# A helical minibinder on a hydrophobic face of a CAAX protease-like protein

A surface made mostly of leucine, methionine and phenylalanine offers a binder plenty of area to bury but few directional bonds to fix its position. The chemical problem is to match the shape of those side chains while accommodating the polar and charged groups scattered among them. Here the surface belongs to a CAAX prenyl protease 2/Lysostaphin resistance protein A-like domain-containing protein from Pediococcus stilesii, and the sequence may represent a single domain. All structures and binding outcomes below are predictions from modeled complexes, not measurements.

Target sequence: MKLSKVSANQARLNNIQMNAPWTAFISLGLAAPIFEELLFRKMFFGMFFKSLEKQSTLIMGVLLSSSLFALAHNPAFELTTIPYFLAGIILSLLYATTGKLRYSIIIHAINNIIGLI

Starting binder: PSEKEKIKAEALKEYEKVKKELDYLIEAFKEIDEKQPDPSAEAIEFFLEHAKKIRDIADLFKEIAEN

Here is the predicted structure of the unmutated complex.
């Protein structure tokens, strides 16, 4: 059921997963979430949204970081951008409410690892 | 020094702190990539392509904070 729906990126990912599964889990399942959360949560909120005491600032920070996250993954404004945006909201809320990058990294990594299977 | 200059300085300080972590990860994976046989090298190269794009976004954040 993959004959007509596999993109070039998905075919490349499938080949990586088949031929180097341990390397794929380390790089794509763990390193990529760490790298992305460092940018979209730690750097973004640390630079532009240091105080989250006001609900309006929290909502704006969550929406902007989530929009940037989604557009970095799919800049074409397609229906496929919506799942990235929703995932971004969850990750940004988790970071903004806990203050702990480790929690957002763990959830992100779980999501990526599930996508590798 | 104005309050705006203090806010800009704090933002750029955070940029440098996180930028060092991002650069460290990229350099570590470049070193691993140099020693890997195919297909392990393909996985690391895919990650490095993505990581470099993310680092470009970090440079945009720096530019926004400076202006």

The binder has 67 residues, forming two helices joined by a loop. Both helices cross the target's Phe35 and reach its Met43 and Met47, while the loop lies near the target's Thr23. Swaps always refer to the binder, and each design is built on and compared with the running best, initially the starting sequence.

## The methionine patch and the start of helix 2

The first design is Tyr15His + Ile54Met + Phe61Met + Lys62Phe, and the predicted outcome is a large loss of affinity. In the starting binder, Tyr15 rests on the target's Met43 and Met47, and Ile54 on its Phe35, Leu39 and Phe40. Phe61 sits among the target's Leu39, Met43, Phe44, Met47, Phe48 and Leu68, whereas Lys62 only grazes that Met47. The variant has no reliable bound structure. A more polar histidine and flexible methionines may fit this greasy patch poorly, but no single swap can be blamed.

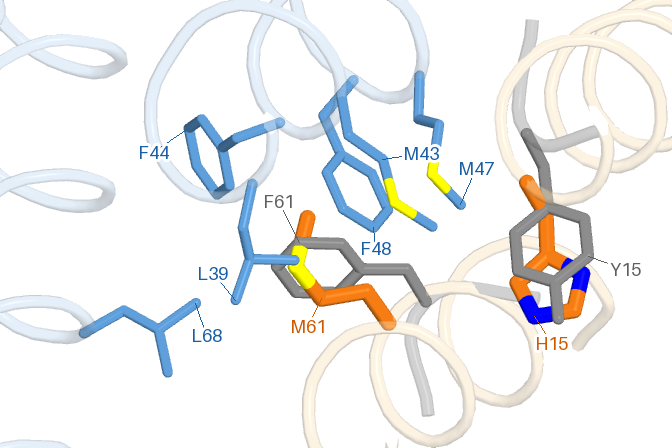
Phe61Met and Tyr15His near target Leu39, Met43, Phe44, Met47, Phe48 and Leu68, with old side chains gray, new ones orange and target residues blue. Here and below, any dashes link polar atoms that lie close in one sampled model; the discussion ignores those that don't recur across predictions.

The variant Ala43Tyr + Ala58Val shows a large predicted drop in affinity. Both alanines face the target, Ala43 against its Thr23 and Ala58 against its Met43, and the model cannot place the variant with confidence. Alanine lets a helix approach its partner closely, so a ring or a branched side chain at either position could hold the surfaces apart.

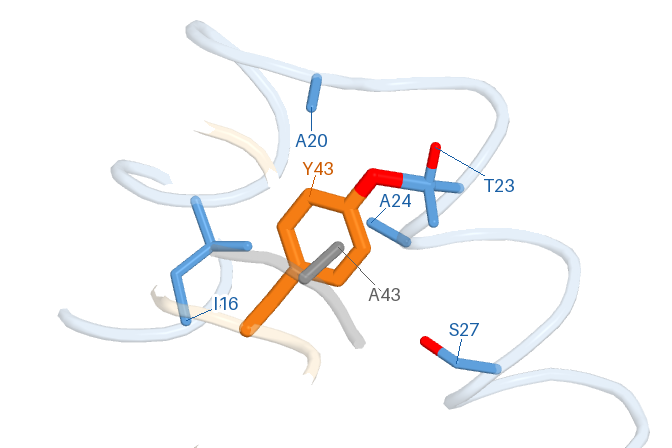
Ala43Tyr beside target Ile16, Ala20, Thr23, Ala24 and Ser27.

Once Glu21Leu + Glu42Gln is made, the predicted interaction stays about as strong as in the running best. Leu21 keeps the contact with the target's Leu38 but gives up the salt bridge to its Lys42, which pairs with the binder's Glu14 instead. Gln42 trades a salt bridge to the target's Arg12 and contact with its Ile16 for a hydrogen bond to its Asn15. A few packing contacts disappear elsewhere. The original ion pairs appear replaceable, and the swaps are not kept.

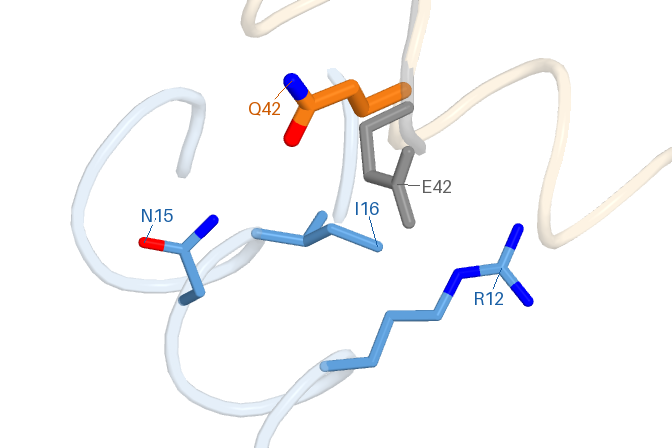
Glu42Gln with target Arg12, Asn15 and Ile16.

Ala11Glu + Tyr15Ala + Ala43Gly + Phe61Met is predicted to destabilize the complex severely. No dependable binding geometry emerges. Glu11 puts a charge where alanine touched the target's Met47, Ala15 removes the ring covering its Met43 and Met47, and Gly43 removes the methyl group against its Thr23. Met61 again replaces the well-surrounded phenylalanine. Changes at positions 15 and 61 are shared with the first design, which casts suspicion on them without isolating either.

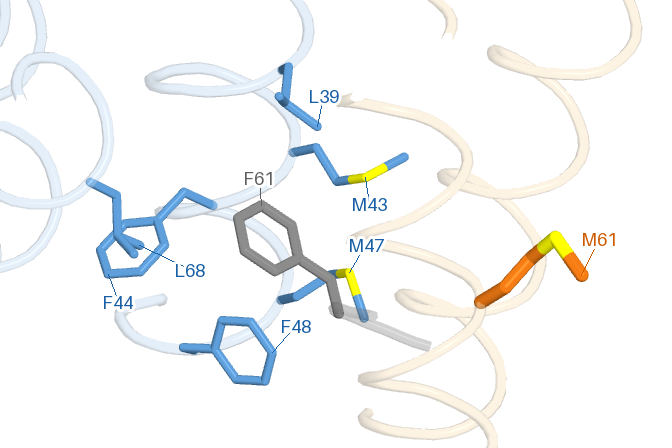
Phe61Met, laid onto the earlier design's pose, among target Leu39, Met43, Phe44, Met47, Phe48 and Leu68.

For Glu42Met alone, the prediction is essentially no change in affinity. Methionine only brushes the target's Arg12, Asn15 and Ile16, and the salt bridge to Arg12 is gone. That bridge evidently adds little, perhaps because water competes for the charges and the binder's Glu49 offers the arginine another partner. Glu42 stays.

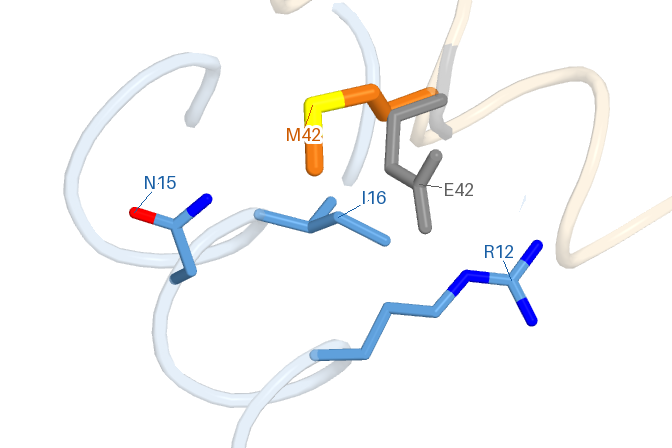
Glu42Met with target Arg12, Asn15 and Ile16.

## The outer faces and the rim

The variant Glu16Lys + Leu48Glu brings a predicted gain in affinity and becomes the running best. Neither position holds a steady contact with the target, before or after. Elsewhere, the binder's Phe29 leaves the target's Ser27 for its hydrophobic Ile26, Leu30 and Ile34, while the binder's Glu21 and Leu25 lose their packing on target Leu38 and Phe35. The effect is presumably indirect, possibly a small change in how the helices sit.

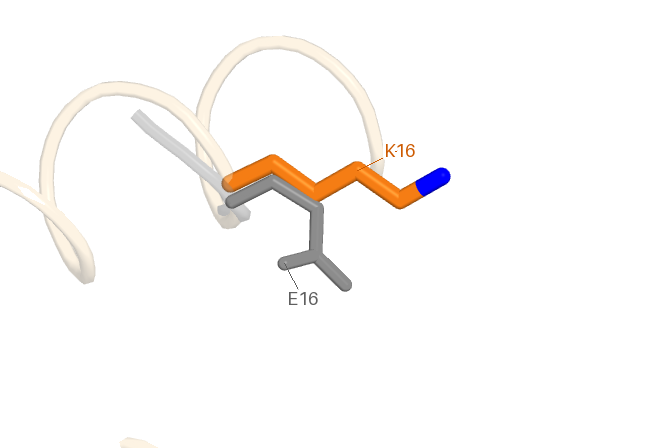
Glu16Lys, with no target residue close enough to be drawn.

Once Glu63Arg is made, the modeled interaction is strengthened, and this swap is also carried forward. Neither glutamate nor arginine at this position near the end of helix 2 touches the target consistently. Reversing the charge could alter the binder's own electrostatics, but the contacts do not explain the gain.

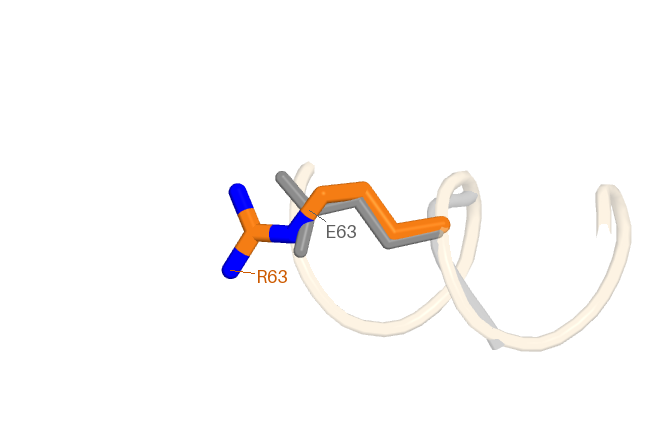
Glu63Arg, with no target residue near enough to appear.

The computed outcome of Glu14Trp is a greatly destabilized complex. Glu14 lies against the target's Gly46 and Met47, and with tryptophan there the binder finds no convincing pose. A glycine lets a neighboring helix come very near the backbone, so the rigid indole may simply lack room. Added hydrophobic bulk is useful only where the surface can accept its shape.

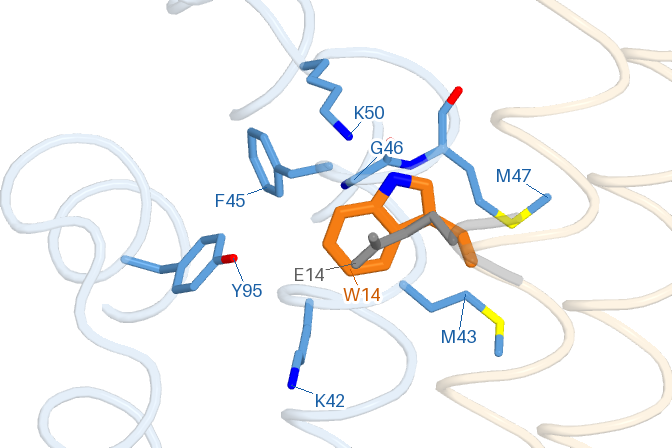
Glu14Trp, laid onto the earlier design's pose, near target Lys42, Met43, Gly46, Met47 and Lys50.

## The central face and its margin at target Ile16

For Phe46Leu, the predicted outcome is no real change in affinity. Phenylalanine contacts the target's Arg12, Leu13, Ile16 and Leu28, while leucine reaches only Arg12 and Ile16. A smaller hydrophobic group seems sufficient at this margin, though it offers no advantage and Phe46 remains.

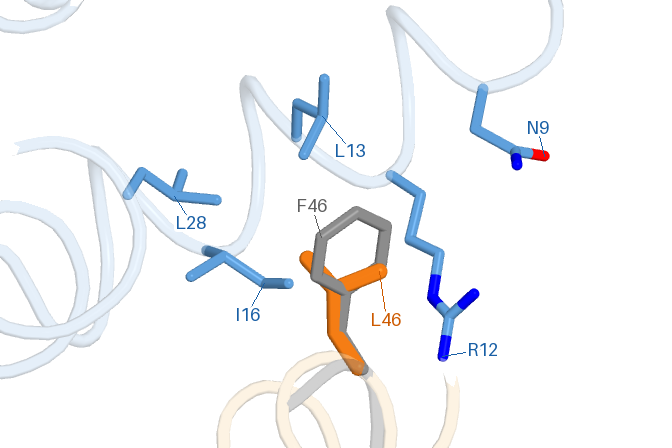
Phe46Leu with target Arg12, Leu13, Ile16 and Leu28.

The variant Ile32Val + His50Thr gives a predicted loss of affinity. Val32 settles against the target's Ile26, which the isoleucine hardly reached. His50, however, had packed on the target's Ala32, Phe35 and Glu36 and hydrogen-bonded to that glutamate, and the shorter threonine keeps none of these contacts. Histidine combines a flat packing surface with a polar nitrogen, a good match for an acid set among nonpolar residues. Its removal is the likelier cause, although the swaps are not tested apart.

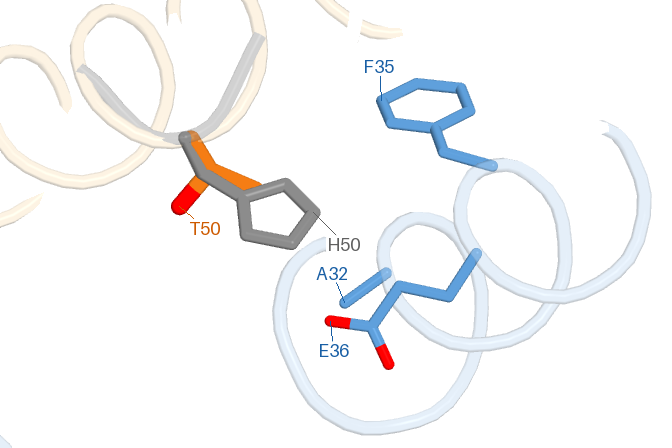
His50Thr facing target Ala32, Phe35 and Glu36.

Once Leu22Phe + Phe46Ile is made, the predicted interaction is undermined. Phe22 still meets the target's Phe35 but loses its Leu38, and Ile46 keeps the target's Arg12, Leu13 and Ile16 but loses its Leu28. Farther off, the binder's Asp33 and Asp38 give up contacts with target Thr23, and its Glu42 no longer packs on target Arg12. Leucine at 46 also loses Leu28 without penalty, so the ring at 22 or the beta-branching of isoleucine is a more plausible explanation.

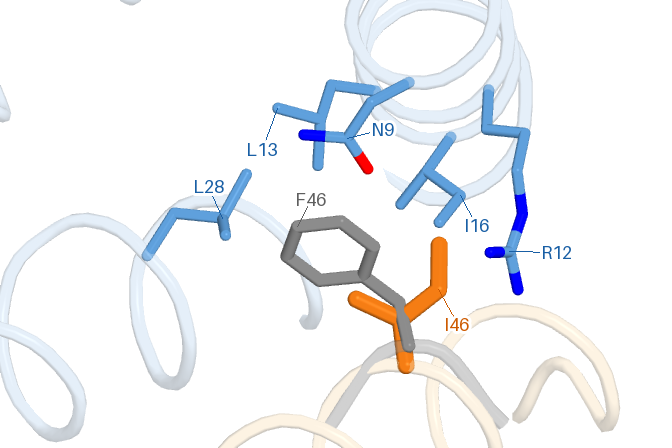
Phe46Ile with target Arg12, Leu13, Ile16 and Leu28.

## Around the connecting loop

Asp33Asn + Asp38Leu leaves the modeled complex about as stable as before. Asn33 preserves the hydrogen bond to the target's Ser27 but not the packing on its Thr23. Asp38 had nestled against the target's Ala20, Pro21 and Trp22, hydrogen-bonding to the backbone of Trp22 and Thr23 and to the threonine side chain, as suits an acid at the start of a helix. Leu38 makes no lasting contact. New packing of the binder's Gln36 on target Trp22 and Thr23 may compensate. Neither swap is kept.

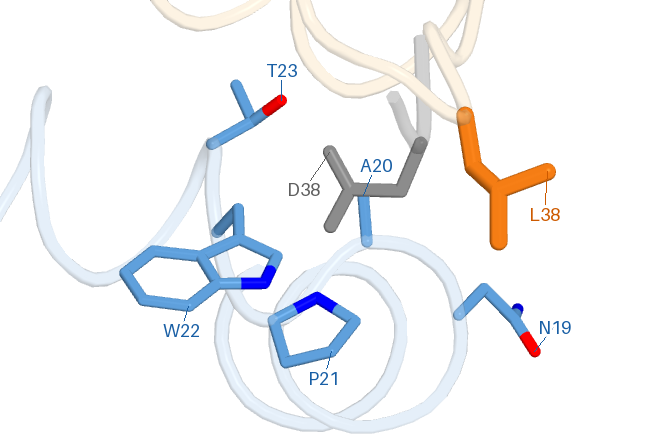
Asp38Leu beside target Ala20, Pro21, Trp22 and Thr23.

The next design is Asp33Leu + Ser40Thr + Ala41Pro + Phe47Tyr, and its predicted outcome is a gain of affinity. Leu33 exchanges the hydrogen bond to the target's Ser27 for packing across its Thr23, Ile26 and Ser27. Thr40, like the serine, only skims the target around Ala20, Pro41 has no steady contact, and Tyr47 keeps the contact with target Phe35. The binder's Asp38 adds a backbone hydrogen bond to target Thr23, while its Ala43 loses target Ile16. Removing a charge from the interface may help, as may proline stiffening the start of helix 2, but the credit belongs to the group. All four enter the running best.

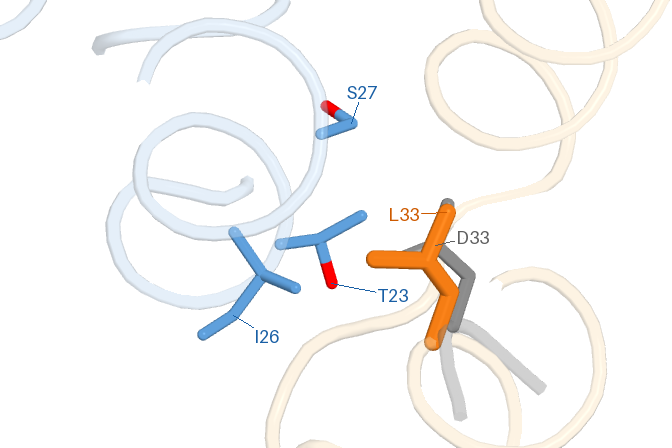
Asp33Leu against target Thr23, Ile26 and Ser27.

## Along helix 1

The variant Glu14Asp + Leu33Ile is at predicted parity with the running best and is not adopted. Asp14 stays on the target's Gly46, loses its Met47 and forms a salt bridge with its Lys50. Ile33 retains the target's Ile26 and Ser27 but not its Thr23. Position 14 thus accepts a shorter acid, consistent with crowding as the difficulty for tryptophan.

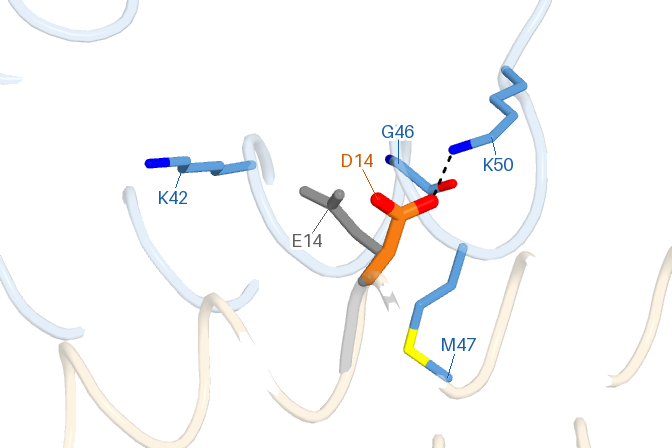
Glu14Asp with target Lys42, Gly46, Met47 and Lys50.

Once Leu22Met is made, the predicted interaction is largely preserved. Leucine contacts the target's Phe35 and Leu38, whereas methionine contacts its Leu38 and Leu39. A flexible nonpolar chain can apparently exchange one hydrophobic neighbor for another at little cost. Leu22 is retained.

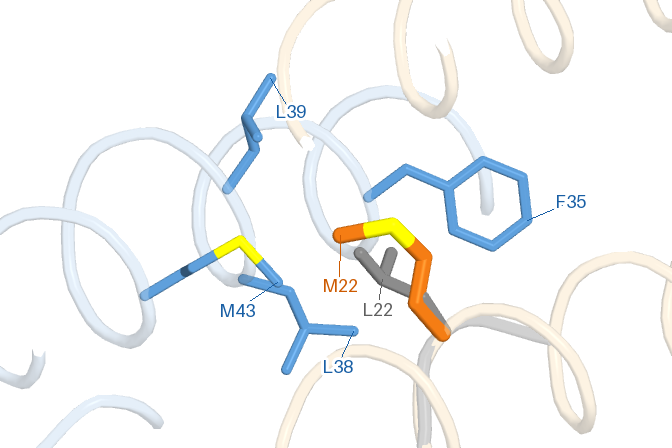
Leu22Met among target Phe35, Leu38, Leu39 and Met43.

The computed outcome of Leu33Asn + Glu49Gln is a complex of roughly unchanged stability, so the running best stands. Asn33 touches the target's Thr23 and restores the hydrogen bond to its Ser27, but loses its Ile26. Gln49 turns the salt bridge with target Arg12 into a hydrogen bond. The binder's Phe29 gains target Leu30, and its Lys53 stops packing on target Ala72. Since a polar amide serves about as well at 33, leucine's packing is unlikely to explain the earlier gain by itself.

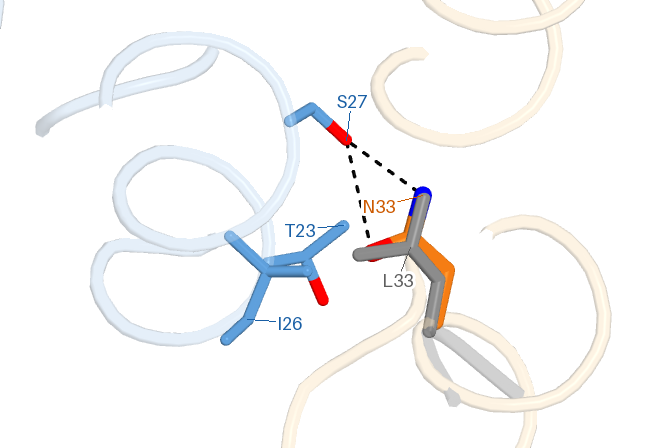
Leu33Asn with target Thr23, Ile26 and Ser27.

## Near target Ala72 and Ile34

For Pro37Glu + Lys53Pro, the predicted outcome is a loss of affinity. Pro37 had rested on the target's Trp22, and Lys53 had packed on its Ala72 and hydrogen-bonded to that residue's backbone. Neither replacement keeps a steady contact. The binder's Leu33, Gln36 and Asp38 also shed contacts, despite gains by its Phe29 and Glu42. Proline in the middle of helix 2 cannot donate a backbone hydrogen bond and may bend the helix, though the loop swap could contribute as well.

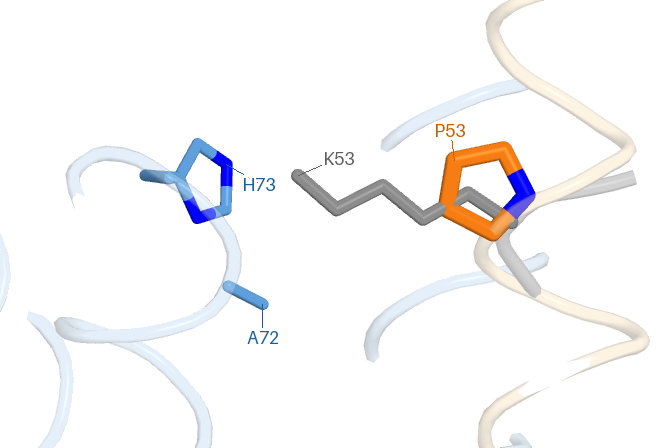
Lys53Pro beside target Ala72 and His73.

The variant Phe29Tyr also shows a predicted loss of affinity. Phe29 lies among the target's Ile26, Ala31, Ile34 and Phe35. Tyrosine keeps Ala31 and Phe35 but leaves both isoleucines and hydrogen-bonds to the target's Ser27. The binder's Leu33 loses target Ile26 and Ser27, and its Asp38 loses a backbone hydrogen bond to target Thr23, while its Tyr47 gains target Ile16, Thr23 and Ala24. Satisfying the hydroxyl appears to draw the ring away from a better hydrophobic seat, so the new hydrogen bond does not pay for itself.

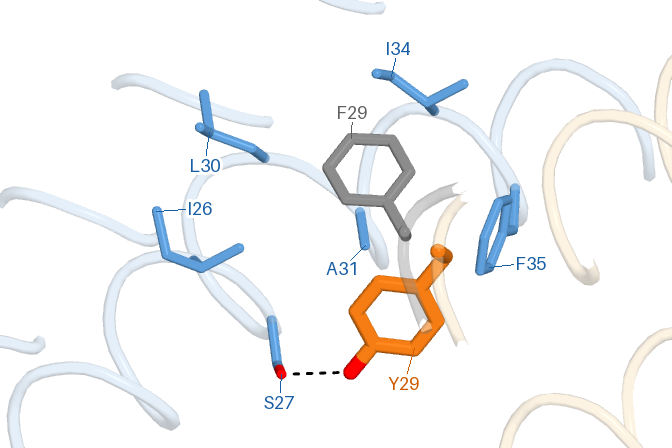
Phe29Tyr among target Ile26, Ser27, Ala31, Ile34 and Phe35.

## The interface as a whole

The best design carries Glu16Lys + Asp33Leu + Ser40Thr + Ala41Pro + Phe47Tyr + Leu48Glu + Glu63Arg. Its predicted binding is far better than that of the starting binder, and its interface is modeled with confidence.

Final binder: PSEKEKIKAEALKEYKKVKKELDYLIEAFKEILEKQPDPTPEAIEFYEEHAKKIRDIADLFKRIAEN

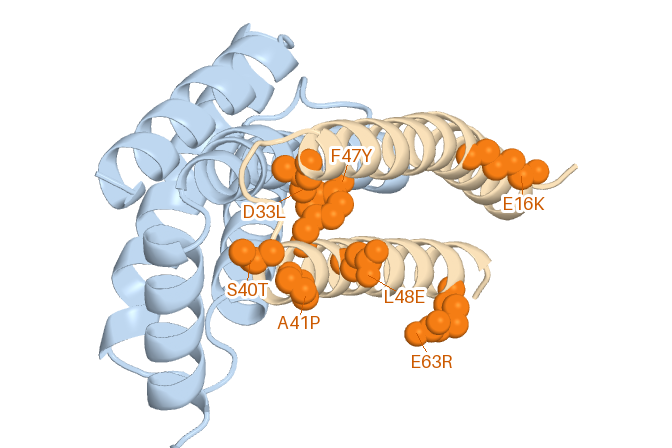
The whole final complex, with the target pale blue, the binder pale orange and side chains that differ from the start as orange spheres.

The predictions favor a continuous hydrophobic face over the target's Phe35, Leu39, Met43 and Met47. On the binder, this means leucine or methionine at 22, an aromatic ring at 47, and retention of Tyr15, Ile54 and Phe61, although the evidence for those three comes from combined swaps. Phenylalanine is preferred to tyrosine at 29, and phenylalanine or leucine serves at 46. The alanines at 11, 43 and 58 are best left as they are, again on evidence from grouped swaps.

Among the binder's polar contacts, the predictions support keeping His50 against target Glu36 and Lys53 against target Ala72. The salt bridges from binder positions 21, 42 and 49 appear negotiable, and position 33 accepts leucine, isoleucine or asparagine. Positions away from the interface also deserve attention, since Lys16 with Glu48, and separately Arg63, improve predicted binding without steady target contact. The changes to avoid are a bulky ring at 14, added bulk at the closely packed alanines, proline in the middle of helix 2, and a hydrogen bond gained at the expense of well-fitted nonpolar packing.